# Mutating a nanobody against integration host factor subunit alpha

The target is integration host factor subunit alpha from Thermodesulfobacteriota: MRPKTFTKRELARRLHERFGFSERSMYRLVEVLLEEIKTALERGEEVKIVHFGSFRVHYRKPRRGVNPRTGEPMIIPGAKTVLFRAAPTLKASLHAQE

The starting nanobody, numbered sequentially along its chain, is: QVQLQESGGGLVQAGGSLRLSCAVSGSNFRILIAGWYRQAPGKQREFVASINLLGDTRYRDSVKGRFTISRDNAKNTVYLQMNSLKPEDTAVYYCNAFILIRGGGLYLEEYWGQGTQVTVSS

Backbone model:
């Protein structure tokens, strides 16, 4: 059985419960926040959320691999990726649950 | 650094009006949600009104139709227009805001003002 997935819609519902604005309004607020994070990462900026963690862009170098269709050697091209690191307080909070 | 500064409180006769202001100072921020809370002596702080970055508003039932919250994004200021004031509106009014800040990272933090006294005499 898969773990339950926490979605943007569920977050919006919880924000509605906390702040009283409509779920539609809160969904739009969530989208604005995510766009701010996306924009920061696109500029190569680190996103730090105090007591939660950080996101940063990491460049993965080209590397040797195999063509999954043919089995022949090939170069897997480099790519940018985003890495998340949890803050110490978040890690501690996760362990305190059990 | 982000700071909230309230102004506009004072003494007013019942039936009168006051306009509270909450000026947000600092750099590289966006106000996501802002609002007003109030606390009368011996009572718990209570919600009055709030506004989000989309312009949607919410009000405590007892102030609907008398109070209007608004924001001026160019001035980074949130207003509370209080009309038809009653003695039971007497309280210290606090500005509250959830603010997204860009500076050495991206931060979402809650801020409170110091409060401004509103006194409505009968």
């Amino acid at each position: 059985m898969r773990p339950k997935t926490f979605t943007k819609r569920e977050l919006a519902r919880r924000l509605h419960e906390r702040f009283g604005f409509s779920e539609r309004s809160m969904y739009r607020l969530v989208e604005v926040l995510l766009e701010e994070i996306k924009t920061a990462l696109e500029r190569g900026e680190e996103v730090k959320i105090v007591h939660f963690g950080s996101f940063r862009v990491h460049y993965r170098k080209p590397r040797r691999g195999v063509n999954p269709r043919t089995g022949e050697p090939m170069i897997i091209p480099g790519a940018k990726t985003v890495l998340f690191r949890a803050a110490p307080t978040l890690k501690a909070s996760l362990h305190a649950q059990e | 650094q982000v700071q909230l500064q309230e102004s506009g409180g004072g003494l007013v006769q019942a039936g009168g009006s006051l306009r509270l202001s909450c000026a947000v100072s600092g750099s590289n921020f966006r106000i996501l949600i802002a609002g007003w809370y109030r606390q009368a002596p011996g009572k718990q702080r209570e919600f009055v009104a709030s506004i989000n970055l989309l312009g949607d508003t919410r009000y405590r039932d007892s102030v609907k139709g008398r109070f209007t919250i608004s924001r001026d994004n160019a001035k980074n200021t949130v207003y509370l227009q209080m009309n038809s004031l009653k003695p039971e509106d007497t309280a210290v009014y606090y500005c509250n805001a959830f603010i997204l800040i860009r500076g050495g990272g991206l931060y979402l933090e809650e801020y409170w003002g110091q409060g401004t006294q509103v006194t409505v005499s009968s």

All structures and binding effects described here are computed predictions, not experimental measurements.

## 1. What does Y107F do in CDR3?

Y107F is predicted to be neutral, so the starting design remains the running best. The binder's tyrosine only grazes target K48, whereas phenylalanine packs against it. Neither the hydroxyl nor the closer contact seems to matter much.

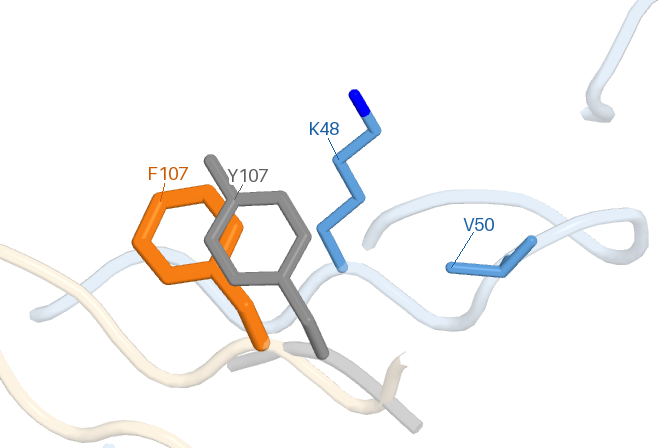
Y107F beside target K48 and V50, with the old side chain gray, the new one orange and target residues blue. Here and below, any dashes link polar atoms that lie close in one sampled model; the text follows the consensus of the predictions, so the two can differ.

## 2. How does L53W fare in CDR2?

L53W ranks about level with the running best and is not kept. Leucine rests on target L29, and the larger tryptophan also covers R28 and V32. However, binder N52 and D56 lose their hydrogen bonds to target S25, and binder I33 leaves target L29, which may cancel the gain.

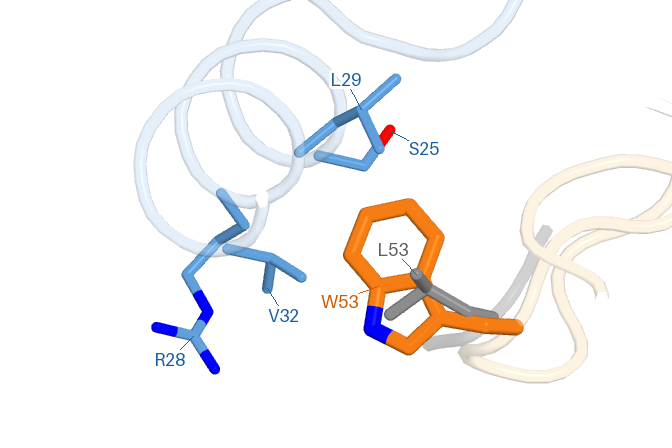
L53W with target S25, R28, L29 and V32.

## 3. What comes of I33M+N52L+G105T?

Predicted affinity rises, and this mutant becomes the running best. In CDR1, methionine keeps isoleucine's contacts with target F19 and F21 but gives up L29. In CDR2, leucine stays on target F21 and trades asparagine's hydrogen bond to S25 for packing against M26. In CDR3, threonine lies against target E46 and K48, where glycine only brushed E46.

Nearby, binder L53 and L54 loosen from target L29 and S25, respectively, and binder R102 is no longer close to the like-charged target R43. Added nonpolar contact and less repulsion could both help, but no single mutation can be credited.

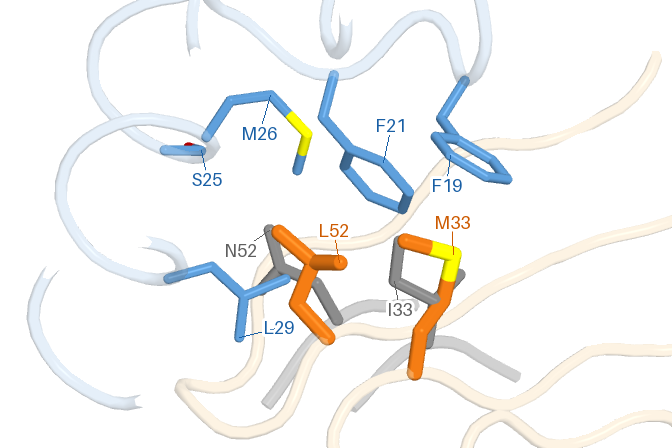
I33M and N52L with target F19, F21, S25, M26 and L29.

## 4. What happens with L32Y in CDR1?

L32Y leaves predicted affinity essentially unchanged and is set aside. Leucine only skims target L29 and L33, while tyrosine packs against both, reaches V32 and hydrogen-bonds to E36. Binder L53 also regains target L29. Meanwhile binder L106 loses target E36 and A40, so contact seems to be redistributed with no net benefit.

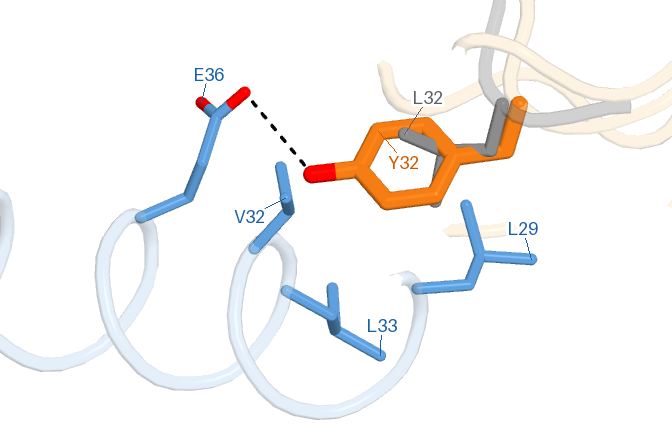
L32Y with target L29, V32, L33 and E36.

## 5. How does T57F compare?

T57F is neither superior nor inferior by the score, and the running best stands. Threonine and phenylalanine at this CDR2 position both make only glancing contact with target F21, so the ring apparently finds little to bury itself against.

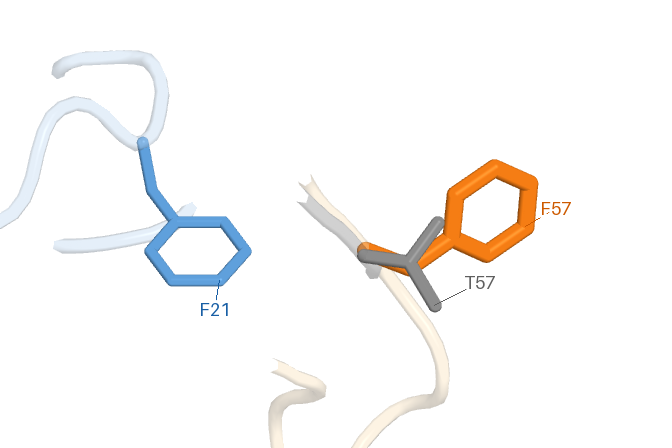
T57F near target F21.

## 6. What is the effect of S50M+L53F+L106Y?

The combination is predicted to be deleterious and is discarded. In CDR2, methionine packs on target F21 as serine does, and phenylalanine tightens leucine's faint contact with target L29 and V32. In CDR3, L106 sits against target E36, I37, A40 and V47, with backbone hydrogen bonds to E46 and K48. Tyrosine retains only A40 and V47.

Binder L32 and Y107 gain contact with target L33 and V50, respectively. A poor fit of the bulky ring at binder position 106 is a plausible cause of the decline, though that mutation is not tested alone.

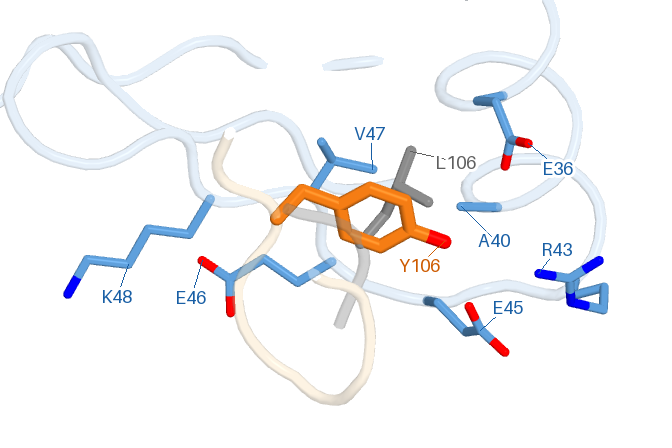
L106Y with target E36, A40, R43, E45, E46, V47 and K48.

## 7. Where does L54F+E109G rank?

It ranks higher and takes over as the running best. In CDR2, leucine touches only target R28, while phenylalanine spreads over R28, L29 and V32, a largely nonpolar helix surface suited to a ring. In CDR3, glycine gives up most of glutamate's contact with target V50.

Neighboring binder L108 now packs against target L33 and I49 and gains a backbone hydrogen bond to K48. Glycine's flexibility may let the loop settle along the target's strand, but the two mutations' contributions cannot be separated.

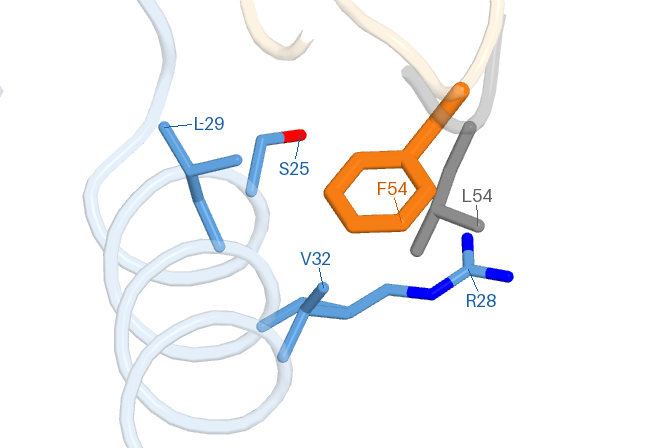
L54F with target S25, R28, L29 and V32.

## 8. What does T57I do?

T57I is predicted to be neutral and is not carried forward. Isoleucine, like threonine, hardly reaches target F21. Together with T57F, this suggests that added hydrophobicity achieves little at this peripheral CDR2 position.

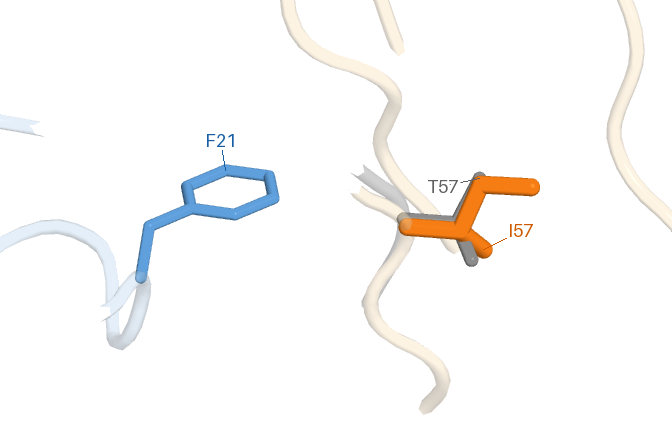
T57I near target F21.

## 9. How does F54V+R58W fare in CDR2?

This mutant is inferior by the score, so both mutations are dropped. Valine keeps none of phenylalanine's contacts with target R28, L29 and V32, probably because it is too short. Binder R58 hydrogen-bonds to the backbone of target F19 and G20 and packs against F19, G20 and F21. Tryptophan loses the G20 bond and the F19 packing, and binder M33 slips off target F21. Either mutation could account for the decline.

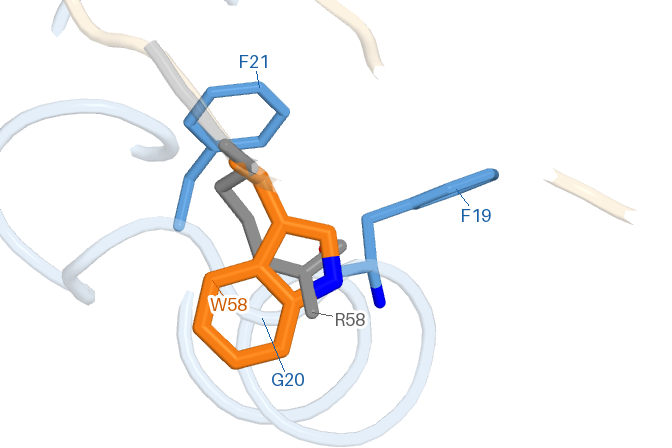
R58W with target F19, G20 and F21.

## 10. What follows from L100I in CDR3?

L100I ranks about the same, and leucine stays. Both isomers pack against target L33 and E36, so this spot appears to accept either branching pattern.

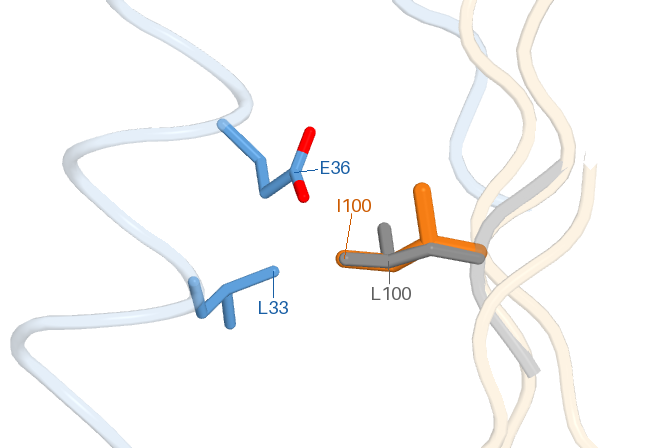
L100I with target L33 and E36.

## 11. What comes of T105Q+L106R in CDR3?

Predicted affinity falls, and the pair is not kept. Glutamine holds threonine's contact with target E46 but loses K48. Arginine preserves leucine's backbone bonds and its packing on target A40 and V47, and forms salt bridges with E36 and E45. However, it gives up packing on E36 and I37 and brings a positive charge close to target R43.

Binder L100 also loses target L33, while binder L32 shifts from target L29 to L33. The salt bridges may not repay the lost packing and the repulsion, although T105Q could share responsibility.

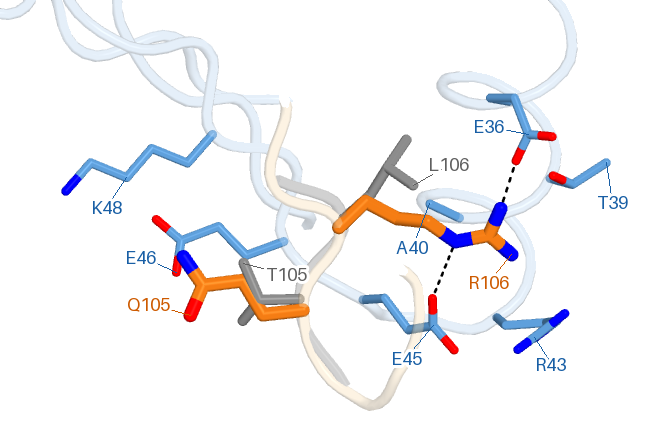
L106R and T105Q with target E36, T39, A40, R43, E45, E46 and K48.

## 12. What is the effect of Y107T in CDR3?

Y107T is predicted to be beneficial and joins the running best. Threonine packs against target K48, as tyrosine does by this stage, and binder T105 loses its own contact with that lysine. These contacts do not explain the gain. One possibility is that threonine, which favors extended backbones, steadies the segment paired with the target's strand.

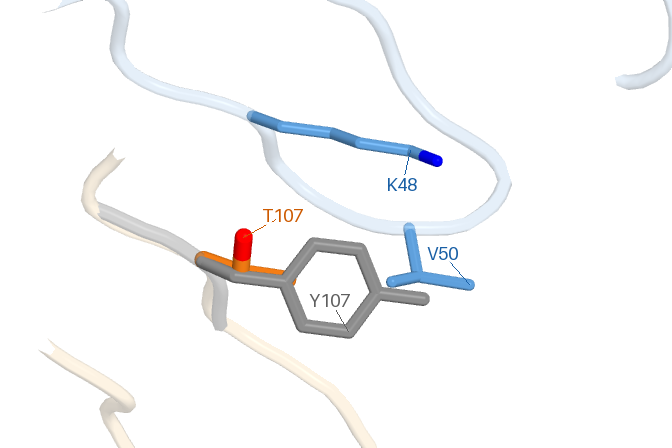
Y107T with target K48 and V50.

## 13. How does S50I compare?

S50I brings no clear change in predicted affinity and is left out. At this CDR2 position serine touches target F21, and isoleucine adds F19. But binder M33 moves from target F21 to L29, and binder R58 loses its hydrogen bond to the backbone of target G20, perhaps offsetting the extra packing.

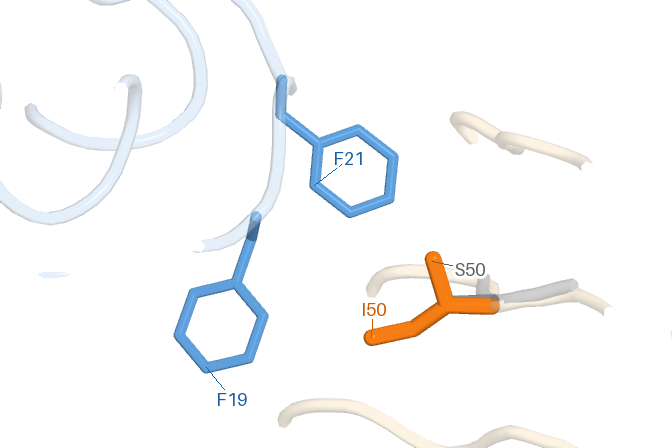
S50I with target F19 and F21.

## 14. What happens with I51F+F54M in CDR2?

The mutant ranks roughly level, leaving the running best as it is. At binder position 51, both side chains merely graze target F21. At position 54, methionine keeps phenylalanine's contacts with target R28 and L29 but not V32. Binder M33 and L53 also lose target F21 and V32, respectively. A long nonpolar side chain seems an adequate substitute for the ring, at least in this pairing.

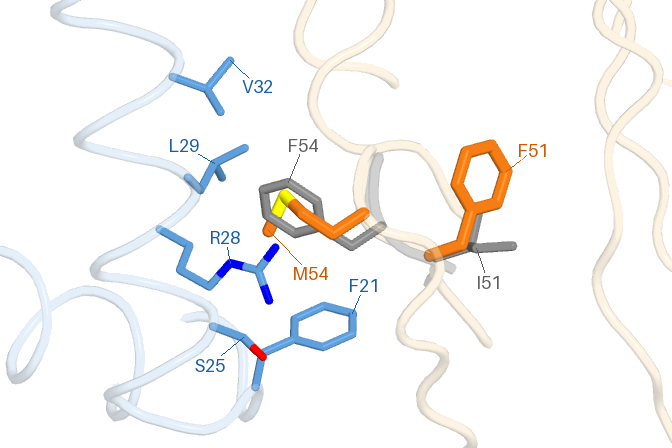
F54M and I51F with target F21, S25, R28, L29 and V32.

## 15. Where does S50I+L108E+G109V rank?

It ranks far lower and is discarded. Isoleucine contacts only target F21 here, as serine does. In CDR3, glutamate keeps leucine's backbone bonds to target K48 and V50 and its packing on I49, but loses L33. Valine presses against target V50, which glycine scarcely touches. Binder M33 and F98 lose target F21 and F19, respectively.

Since S50I alone is neutral, the CDR3 mutations are the likelier cause. Placing a charge in a nonpolar site is usually costly, and valine may also restrict the loop.

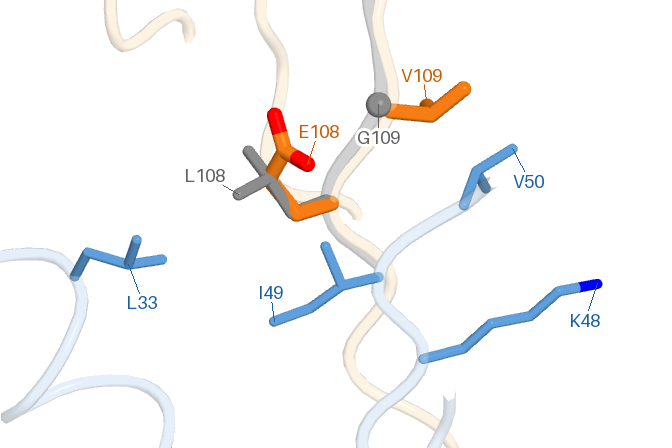
L108E and G109V with target L33, K48, I49 and V50.

## 16. What does S50I+G104S do?

The pair is predicted to be neutral and is not adopted. Isoleucine again adds target F19 to serine's contact with F21. In CDR3, G104 only brushes target E45 and E46, whereas serine makes a backbone hydrogen bond with E46. Binder M33, F98 and T107 lose target F21, F19 and K48, respectively, which may balance these gains.

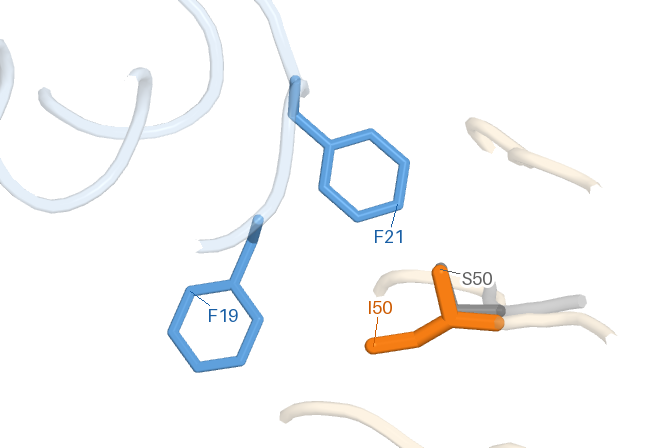
S50I with target F19 and F21.

## Which design is best overall, and what does this target want?

The best design is mutant 12, carrying I33M+N52L+L54F+G105T+Y107T+E109G. It ranks far higher than the start, and its interface is predicted with confidence.

Its sequence is: QVQLQESGGGLVQAGGSLRLSCAVSGSNFRILMAGWYRQAPGKQREFVASILLFGDTRYRDSVKGRFTISRDNAKNTVYLQMNSLKPEDTAVYYCNAFILIRGGTLTLGEYWGQGTQVTVSS

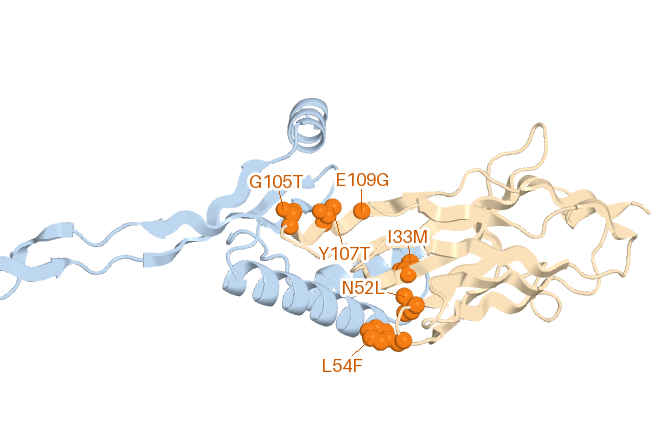
The whole final complex, with the target pale blue, the binder pale orange and side chains that differ from the start as orange spheres.

The predictions favor nonpolar cover for the target's helices. Binder M33, L52 and F98 gather around target F19, F21 and M26, and a large nonpolar residue at binder position 54, phenylalanine or perhaps methionine, lies across target R28 and L29. Polar contacts border these patches: binder R58 bonds to the backbone of target F19 and G20, binder D56 to target S25, and binder R30 and R102 form salt bridges with target E36.

They also favor a CDR3 that pairs with the backbone of target E46, K48 and V50. Binder L106 packs against target I37, A40 and V47, and binder L108 against target L33 and I49. Threonine is preferred to tyrosine between them, and leucine or isoleucine serves at binder position 100.

The changes to avoid, all inferred from combined mutations, are tyrosine or arginine at binder position 106, glutamate at 108 with valine at 109, and valine at 54 with tryptophan at 58. Extra bulk at binder positions 32, 50, 51, 53 and 57 brings no predicted gain, because it appears either to miss the target or to displace other contacts.